Side-chain replacements in an antibody Fv directed at TusC

A protein surface that mixes charged side chains, nonpolar patches and exposed backbone poses a problem of compensation: a binder gains by covering the nonpolar parts, but must offer partners to the polar groups it takes out of water. The site considered here, on the sulfurtransferase complex subunit TusC from Gammaproteobacteria, is such a surface, and the binder is an antibody Fv. All structures and binding effects below, however plausible, are computed rather than measured.

Target sequence: MSFFRIAGLDPVKRKTLTFVTRYAPYGSNKARLTVDAALAAAVFEQKINFLFIDDGVFQLVQNQNAEMIASKTIGKAIETLELYGIENVLVDGSSLEKRLLTPADFSVPVKVLEAEQLQKLTEDSDVVINL

Starting design: VH: QVQLQESGPGLVKPSQTLSLTCSFSGFSLSTDGVSVGWIRQPSGKGLEWLAYITSDGNTRYNPSLKSRLTISKDTSKNQVSLKITSVTAADTAVYFCARVGYLRIDYWGQGTLVTVSS VL: DIQMTQSTSSLSASVGDRVTITCRASQRIDNYVAWYQQKPGKAVKLLIYYADNLQSGVPSRFSGSGSGTDYTLTISSLQQEDFATYFCQQIYDYPTTFGQGTKLEIK

Backbone model:
């Protein structure tokens, strides 16, 4: 059964989908499920925004030790987002500031959004997917 | 209107602790995505970042001064404080407090001069 | 630590001139640079962030450009109120660091 039929997507009409990921790369499989869903949607030529918010911003951080080995698979999947045509890899600026993260901490390039841009992103999206 | 104002002792003797207070208005530290921090400028020299504190109380310090710095906040009073222990003449500077948004310092106070002298 | 170098400490210019101020990082900082204006007795003002984004309320005669290690602040037509000291800042990595400043003086 196709994820796209469950989500109400139709590959004939291009929709703008925004995937929101809120969970750290460790402790659950929710982070990976969101990445996998976005990659699947990108195969069907939908317009994909992928947004890191809250603890999800830690998925962007480079792994430095063995405790982060389980999150290495998610990091590789995030690195492939652009290869699969996901041009809008976005991060909530307030989530970064609250966690004192800087670009030197990240393994991939991202565009940082402020509150007004987040509101506009939601308004301009046909579907917002929070897994 | 966002405004920040520093207050401090003006003159501090060597080996004492320098205490500074930032009072601000037009925003609250309970607002996600903003931090308040301290930057200093010795006379005729460049700007040096000292510390930031977030709405959740997370702190980050300049490593070159970390053991001497303490930043704290009082959200109900819209105040942030900085202490620098064991001051020397090298700590003579204008001290600024500032509001830090993501990847920028969008509002600064006017600064307060602190002189360390016997 | 990432060093930020403003090779010119002082510039003289006239009202109406196009002025360019440069900043070089000791390593790539991938556009994570901000520009500030400082006048004596006044609060420092943010002008530009992320290399080329104009801060709300800043006149459009200010612009930023650059990539990698080399960044530029440009004032397209200098006004009387623009005589000040200008600083760059990298926010790529901690500790965040500033250039030493470029003082823009009236000719």
């Amino acid at each position: 059964m196709s994820f796209f039929r469950i989500a109400g997507l139709d590959p004939v009409k291009r929709k703008t989908l925004t995937f929101v990921t809120r969970y750290a790369p460790y402790g659950s499989n929710k982070a990976r499920l969101t990445v996998d869903a976005a990659l699947a949607a990108a195969v069907f030529e939908q317009k994909i925004n992928f947004l890191f918010i809250d603890d999800g911003v830690f998925q962007l951080v480079q792994n430095q030790n063995a405790e982060m080995i389980a999150s290495k698979t998610i990091g590789k999947a995030i690195e492939t987002l652009e290869l699969y045509g996901i041009e809008n890899v976005l991060v909530d600026g307030s989530s970064l500031e609250k966690r004192l993260l800087t670009p030197a901490d990240f393994s991939v390039p991202v565009k940082v959004l402020e509150a007004e841009q987040l509101q506009k992103l939601t308004e301009d999206s046909d579907v917002v997917i929070n897994l | 209107q966002v405004q920040l104002q520093e207050s401090g002792p003006g003159l501090v003797k060597p080996s004492q602790t320098l205490s500074l207070t930032c009072s601000f208005s037009g925003f609250s530290l309970s607002t996600d995505g903003v931090s308040v921090g301290w930057i200093r400028q010795p006379s005729g020299k460049g700007l040096e970042w000292l510390a930031y504190i977030t709405s959740d109380g997370n702190t980050r310090y300049n490593p070159s001064l970390k053991s001497r710095l303490t930043i704290s906040k009082d959200t109900s009073k819209n105040q942030v404080s900085l202490k620098i222990t064991s001051v020397t003449a090298a700590d003579t500077a204008v001290y600024f407090c500032a509001r830090v948004g993501y990847l920028r310092i969008d509002y600064w106070g006017q600064g307060t001069l602190v002189t360390v002298s016997s | 630590d990432i060093q930020m170098t403003q090779s010119t400490s002082s510039l003289s210019a006239s009202v109406g001139d196009r002025v360019t101020i440069t900043c070089r990082a000791s390593q790539r900082i991938d556009n994570y640079v901000a520009w500030y204006q400082q006048k004596p007795g006044k609060a420092v003002k943010l002008l530009i962030y992320y290399a080329d984004n104009l801060q709300s309320g800043v006149p459009s005669r200010f612009s930023g450009s650059g990539s990698g290690t080399d960044y530029t602040l440009t004032i397209s037509s200098l006004q009387q109120e623009d005589f000040a000291t200008y600083f760059c800042q990298q926010i790529y990595d901690y500790p965040t660091t500033f250039g030493q400043g470029t003082k823009l003086e009236i000719k």

Binder residues are marked heavy or light, and numbering is sequential along each chain, not by an antibody convention. Each variant is made from, and compared with, the current lead, initially the starting design.

(1) Heavy Asp56Leu replaces a CDR-H2 aspartate that rests against target Lys98 and forms a salt bridge with it. The prediction is that binding is sharply down. No reliable complex emerges, and the variant is dropped. Leucine is roughly as long as aspartate but probably leaves the lysine's charge poorly compensated.

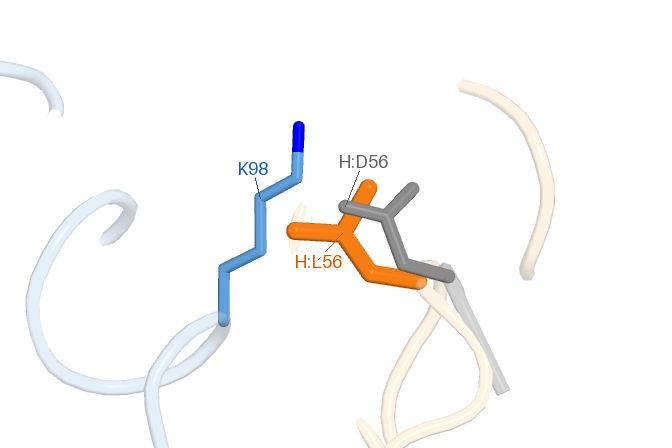
Heavy Asp56Leu overlaid on the earlier pose, with the old side chain gray, the new one orange and target Lys98 blue. The close-ups each come from a single predicted structure, whose polar contacts are dashed; only those that persist from model to model count as bonds in the text.

(2) Heavy Arg60Val/Gly101Leu changes a CDR-H2 arginine that hydrogen-bonds to the backbone of target Leu100, and a CDR-H3 glycine that grazes target Glu97. Predicted binding after these replacements is improved, and both enter the current lead. Heavy Val60 packs against target Leu100, heavy Leu101 still only grazes the glutamate, and light Asp93 gains a hydrogen bond to target Thr102. A compact nonpolar neighbour may suit the target leucine better than a flexible cation, although neither replacement can be credited alone.

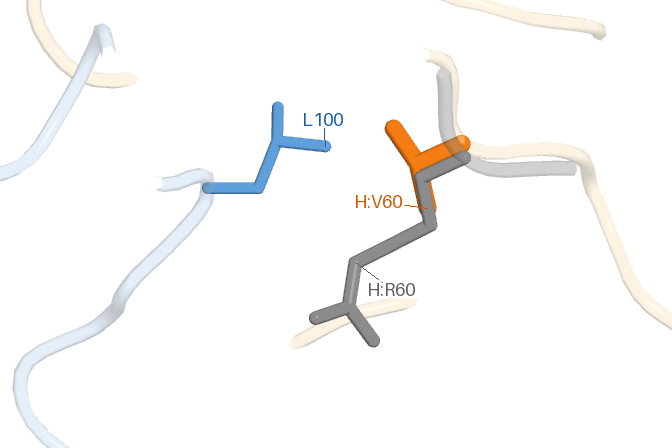
Heavy Arg60Val with target Leu100.

(3) Heavy Ser35Asp/Leu101Gly alters the CDR-H1 serine that hydrogen-bonds to target Glu97 and reverts the leucine that brushes the same residue. The pair is a large predicted loss for binding, and the Fv cannot be placed with confidence. Exchanging a hydrogen-bond donor for a carboxylate beside a glutamate plausibly causes repulsion, but the return to glycine may also contribute.

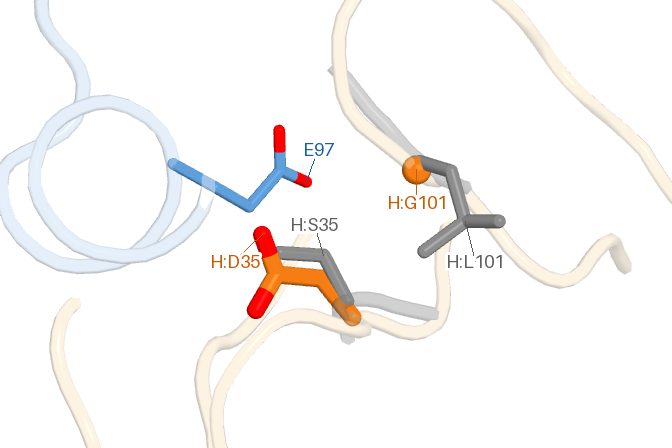
Heavy Ser35Asp/Leu101Gly overlaid on the earlier pose, with target Glu97.

(4) Light Tyr92Leu concerns a CDR-L3 tyrosine that lies against target Pro103 and Ala104, while its main chain hydrogen-bonds to target Thr102 and to the backbone of that alanine. Carrying this replacement, the binder is predicted to be severely impaired relative to the current lead. No dependable binding geometry is found. The broad ring may both cover the proline and hold the loop in position for its backbone bonds, which a branched aliphatic group might not do.

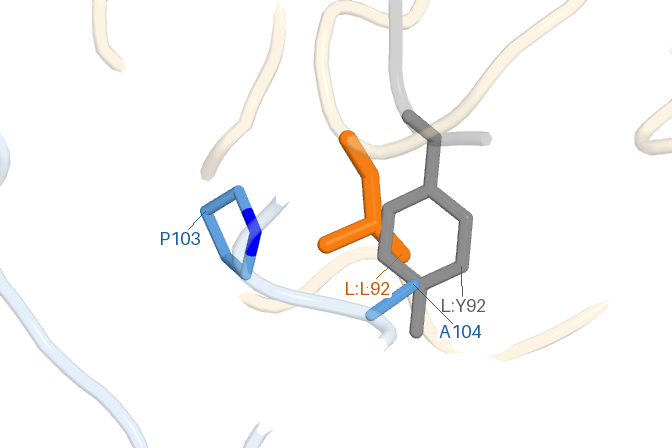
Light Tyr92Leu with target Pro103 and Ala104.

(5) Heavy Asn58Asp/Tyr102Glu replaces a CDR-H2 asparagine that hydrogen-bonds to the backbone of target Lys98 and touches target Leu100, together with a CDR-H3 tyrosine lying on target Gly93 and Glu97. With this pair, the binder is expected to bind far less tightly. Its placement on the target is unresolved. Aspartate lacks the amide's hydrogen-bond donor, and the new glutamate would sit near target Glu97, so either change could be responsible.

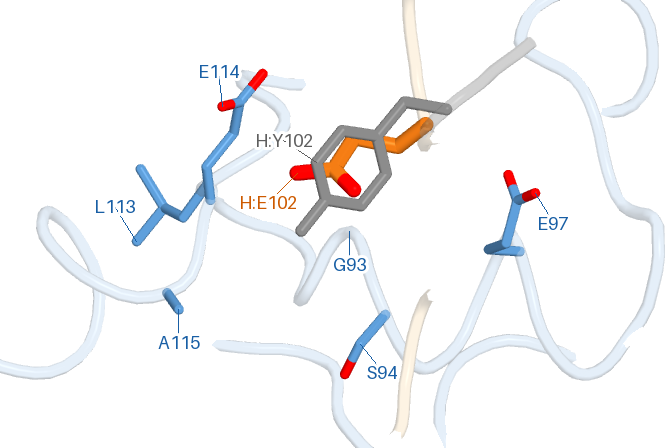
Heavy Tyr102Glu overlaid on the earlier pose, with target residues including Gly93, Glu97 and Glu114.

(6) Heavy Asp56Asn turns the carboxylate paired with target Lys98 into a neutral amide of nearly the same shape. In its presence, computed binding is greatly diminished, and no trustworthy complex is obtained. Since neither leucine nor asparagine stands in for aspartate here, the negative charge itself is probably what matters.

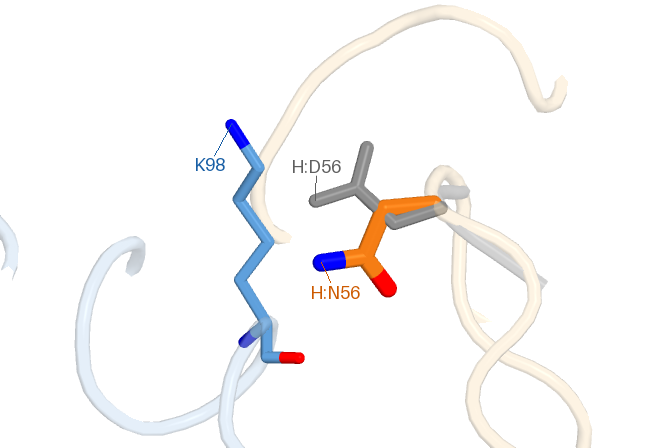
Heavy Asp56Asn overlaid on the earlier pose, with target Lys98.

(7) Light Tyr49His changes a framework residue that has no persistent contact with the target. The prediction here is that binding is down. The histidine makes no lasting contact either, but the interface shifts. Heavy Thr54 moves from target Leu100 to Glu97, heavy Tyr102 reaches target Pro103, and light Tyr32 hydrogen-bonds to the backbone of target Val110. Heavy Asp56 meanwhile loses its salt bridge to target Lys98. The framework tyrosine may therefore act indirectly, by supporting the loops.

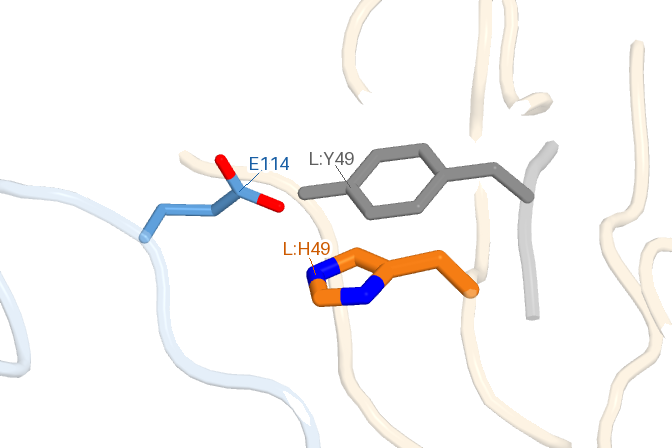
Light Tyr49His with target Glu114.

(8) Heavy Tyr102Phe removes only the hydroxyl from the ring that lies on target Gly93 and Glu97. Modelled binding after this replacement is greatly reduced, with no convincing placement of the Fv. The comparison suggests a role for the hydroxyl, but the contacts do not explain it, since this tyrosine shows no hydrogen bond to the target in the current lead.

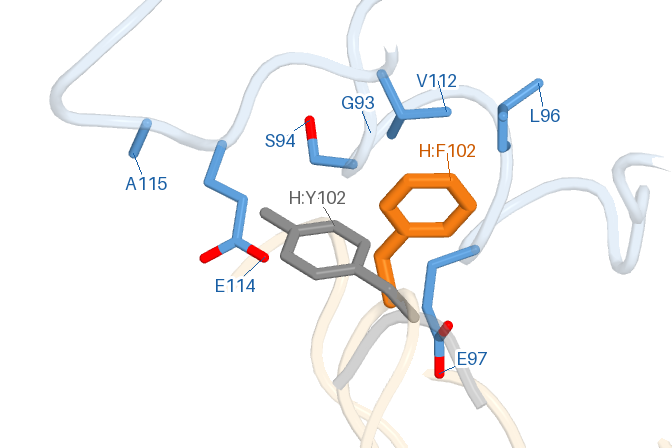
Heavy Tyr102Phe overlaid on the earlier pose, with target residues including Gly93, Leu96, Glu97 and Val112.

(9) Light Tyr94Lys replaces a CDR-L3 ring that rests on target Thr102. It is a predicted gain for binding and joins the current lead. The lysine keeps that packing and hydrogen-bonds to the backbone of target Leu100. Heavy Tyr102 gains contact with target Pro103, and light Tyr50 bonds to the backbone of target Val110, while heavy Thr54 leaves target Leu100 and light Tyr92 loses its bond to target Thr102. Lysine plausibly suits the position because its methylene groups can pack while its amine reaches an exposed carbonyl.

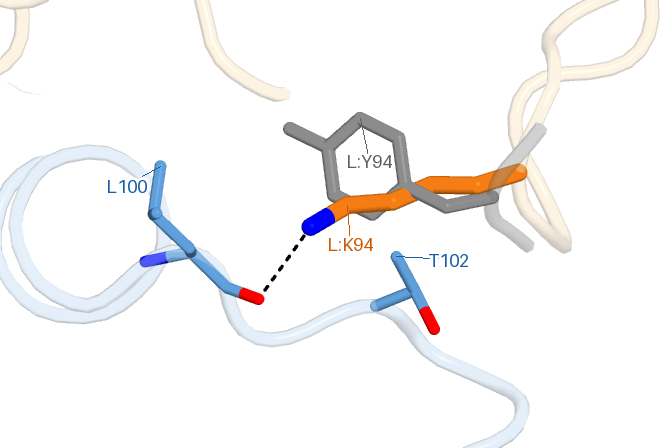
Light Tyr94Lys with target Leu100 and Thr102.

(10) Light Ile91Val shortens a CDR-L3 side chain in marginal contact with target Pro103. Carrying it, the binder is impaired in predicted binding relative to the current lead. The valine's contact is equally marginal. Heavy residues 101 to 103 gain packing or backbone hydrogen bonds with target Glu114, but heavy Asp56 loses its salt bridge, heavy Val60 leaves target Leu100, and light Tyr50 loses its bond to target Val110. The smaller residue may let the loops settle into a less favourable arrangement.

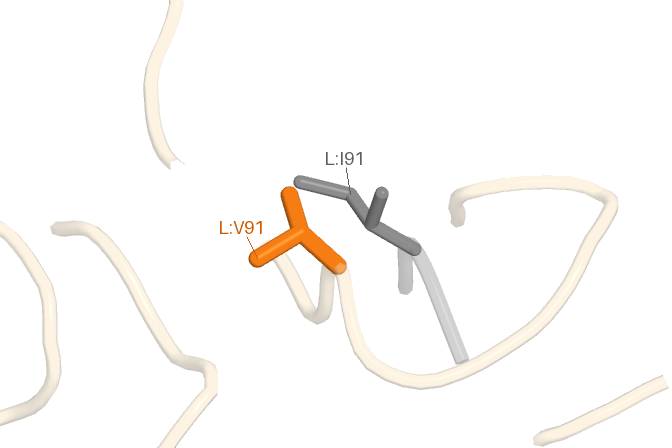
The site of light Ile91Val, with no target residue close enough to be drawn.

(11) Heavy Tyr102Ser/light Ile91Leu changes the same isoleucine near target Pro103, along with a tyrosine that now contacts target Gly93, Leu96, Glu97, Leu101, Pro103 and Val112 and hydrogen-bonds to the backbone of target Leu101. With both replacements, the binder is predicted to bind about as tightly, and the current lead stands. Both new side chains only skim the target. Heavy Leu101 and the backbone of heavy Leu103 engage target Glu114, and light Tyr32 takes over from light Tyr50 at the backbone of target Val110. These adjustments may offset the missing ring, though the two replacements cannot be judged separately.

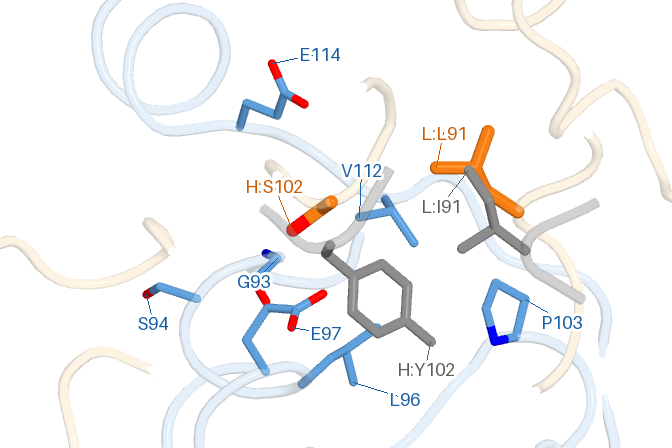
Heavy Tyr102Ser/light Ile91Leu with target residues including Gly93, Glu97, Pro103 and Glu114.

(12) Heavy Tyr102Ile/light Lys94Asn replaces that extensively packed tyrosine and the lysine resting on target Thr102, which hydrogen-bond to the target backbone at Leu101 and Leu100, respectively. In the presence of this pair, predicted binding is strongly diminished, and no reliable complex is available to inspect. Isoleucine has no side-chain donor and asparagine has less reach than lysine, so both backbone bonds may be forfeited.

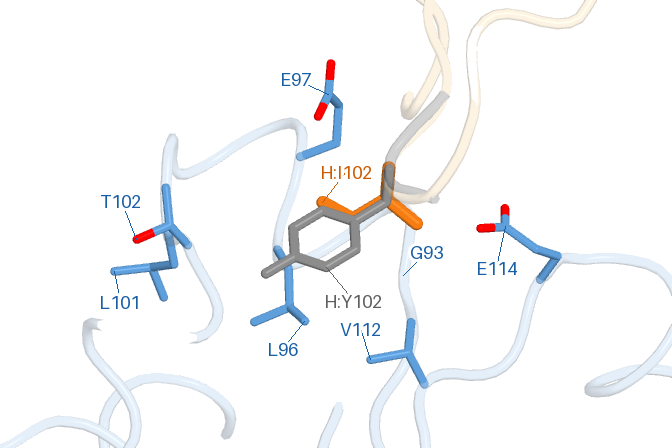
Heavy Tyr102Ile overlaid on the earlier pose, with target residues including Leu96, Glu97, Leu101 and Val112.

(13) Heavy Asp32Trp puts a large aromatic group in place of a CDR-H1 aspartate that packs and ion-pairs with target Lys98. The computed result is that binding is down. Tryptophan still lies against the lysine but cannot form the salt bridge. The backbones of heavy Tyr102 and Leu103 gain hydrogen bonds to target Glu114, while heavy Val60 loses its packing on target Leu100 and light Tyr50 its bond to target Val110. Bulk seems a poor substitute for charge here.

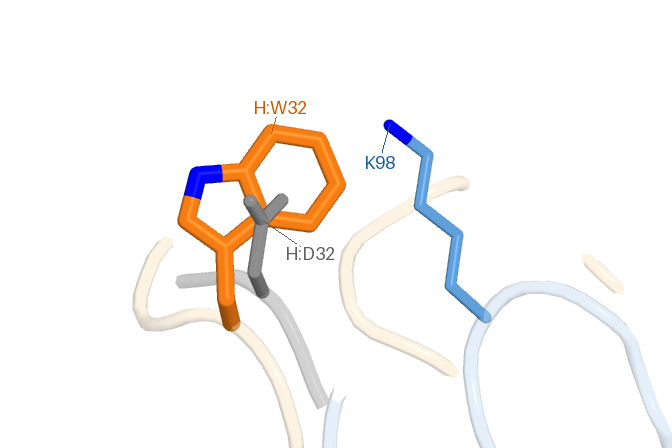
Heavy Asp32Trp with target Lys98.

(14) Heavy Tyr52Lys changes a CDR-H2 tyrosine that only brushes target Glu97 and Leu100. Predicted binding after this replacement is improved, and the variant becomes the current lead. The lysine forms a salt bridge with target Glu97, and heavy Thr54 regains contact with target Leu100. Heavy Asn58 and light Tyr50 lose their bonds to the target backbone at Lys98 and Val110, respectively. Giving the glutamate a counter-charge probably outweighs those losses.

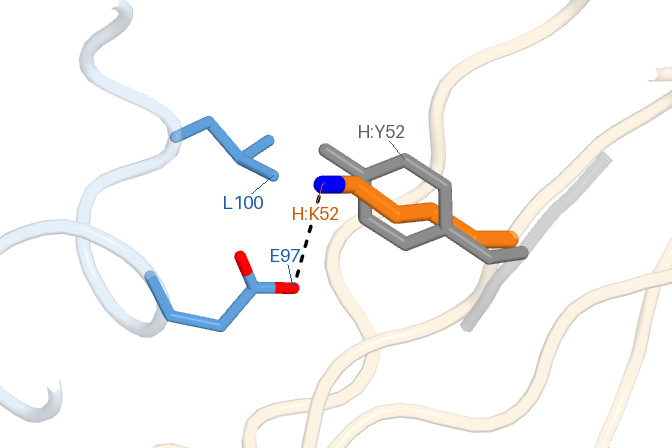
Heavy Tyr52Lys with target Glu97 and Leu100.

(15) Light Asp93Asn neutralizes a CDR-L3 aspartate that hydrogen-bonds to target Thr102 and touches target Ala104. The replacement is predicted to be essentially binding-neutral and is not retained. Asparagine preserves both contacts, which suggests that this position calls for a small hydrogen-bonding group and has little use for charge.

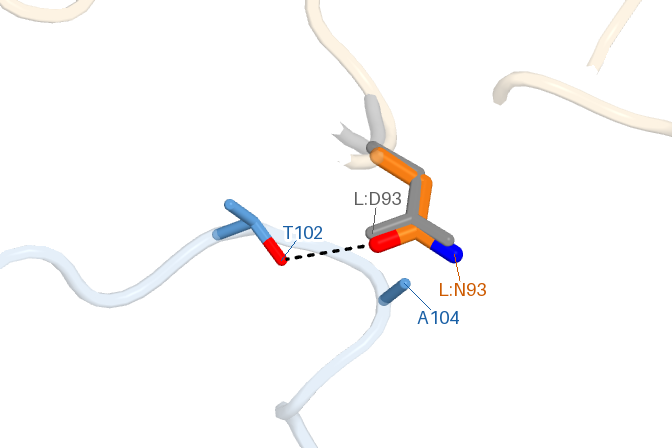
Light Asp93Asn with target Thr102 and Ala104.

(16) Light Tyr32Ala truncates a CDR-L1 tyrosine that covers target Pro103 and Val112. Carrying it, the binder is expected to be greatly impaired relative to the current lead. Alanine makes no sustained contact. Heavy Leu101 and light Asp30 gain packing on target Glu114 and Pro109, respectively, but heavy Asp106 comes close to the like charge of that glutamate. Target Lys98 loses its packing with heavy Asp32 and its salt bridge with heavy Asp56, and heavy Thr54 leaves target Leu100. The ring probably helps to orient the whole Fv.

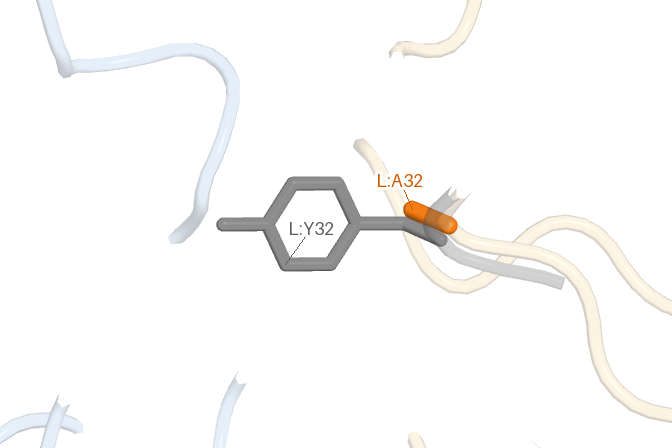
Light Tyr32Ala, with the old binder overlaid on the new pose and no target residue close enough to be drawn.

The best design overall is variant 14, which carries heavy Tyr52Lys/Arg60Val/Gly101Leu and light Tyr94Lys. It is predicted to bind far better than the starting design, with moderate confidence in the modelled interface.

Final design: VH: QVQLQESGPGLVKPSQTLSLTCSFSGFSLSTDGVSVGWIRQPSGKGLEWLAKITSDGNTVYNPSLKSRLTISKDTSKNQVSLKITSVTAADTAVYFCARVLYLRIDYWGQGTLVTVSS VL: DIQMTQSTSSLSASVGDRVTITCRASQRIDNYVAWYQQKPGKAVKLLIYYADNLQSGVPSRFSGSGSGTDYTLTISSLQQEDFATYFCQQIYDKPTTFGQGTKLEIK

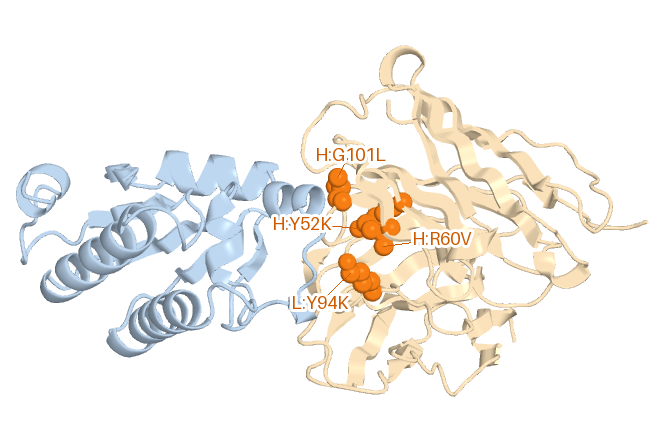
The whole final complex, with the target pale blue, the binder pale orange and the side chains that differ from the start as orange spheres.

The predictions favour, first, complementary charges on the target helix bearing Glu97 and Lys98. The lysine is best met by carboxylates at heavy 32 and especially heavy 56, and the glutamate by lysine at heavy 52, alongside the hydrogen bond from heavy Ser35. Heavy Arg104 pairs with target Glu114, although no variant tests it.

Second, they favour covering the neighbouring nonpolar surface while satisfying its backbone. Tyrosines at light 32 and 92 lie on target Pro103, lysine is preferred at light 94, and light 93 accepts aspartate or asparagine. Heavy Val60, against target Leu100, is favoured jointly with heavy Leu101. Heavy Tyr102 combines broad packing with a bond to the target backbone, and its only tolerated substitute is serine, which also bears a hydroxyl and is tested only together with light Ile91Leu.

The predictions argue against neutralizing the partners of target Lys98, exchanging the light-chain rings over target Pro103 for smaller aliphatic groups, removing the hydroxyl at heavy 102 and, on the evidence of paired replacements, adding acids near target Glu97. They also favour keeping light Tyr49 and Ile91, which make little or no contact themselves but appear to hold the contacting loops in place.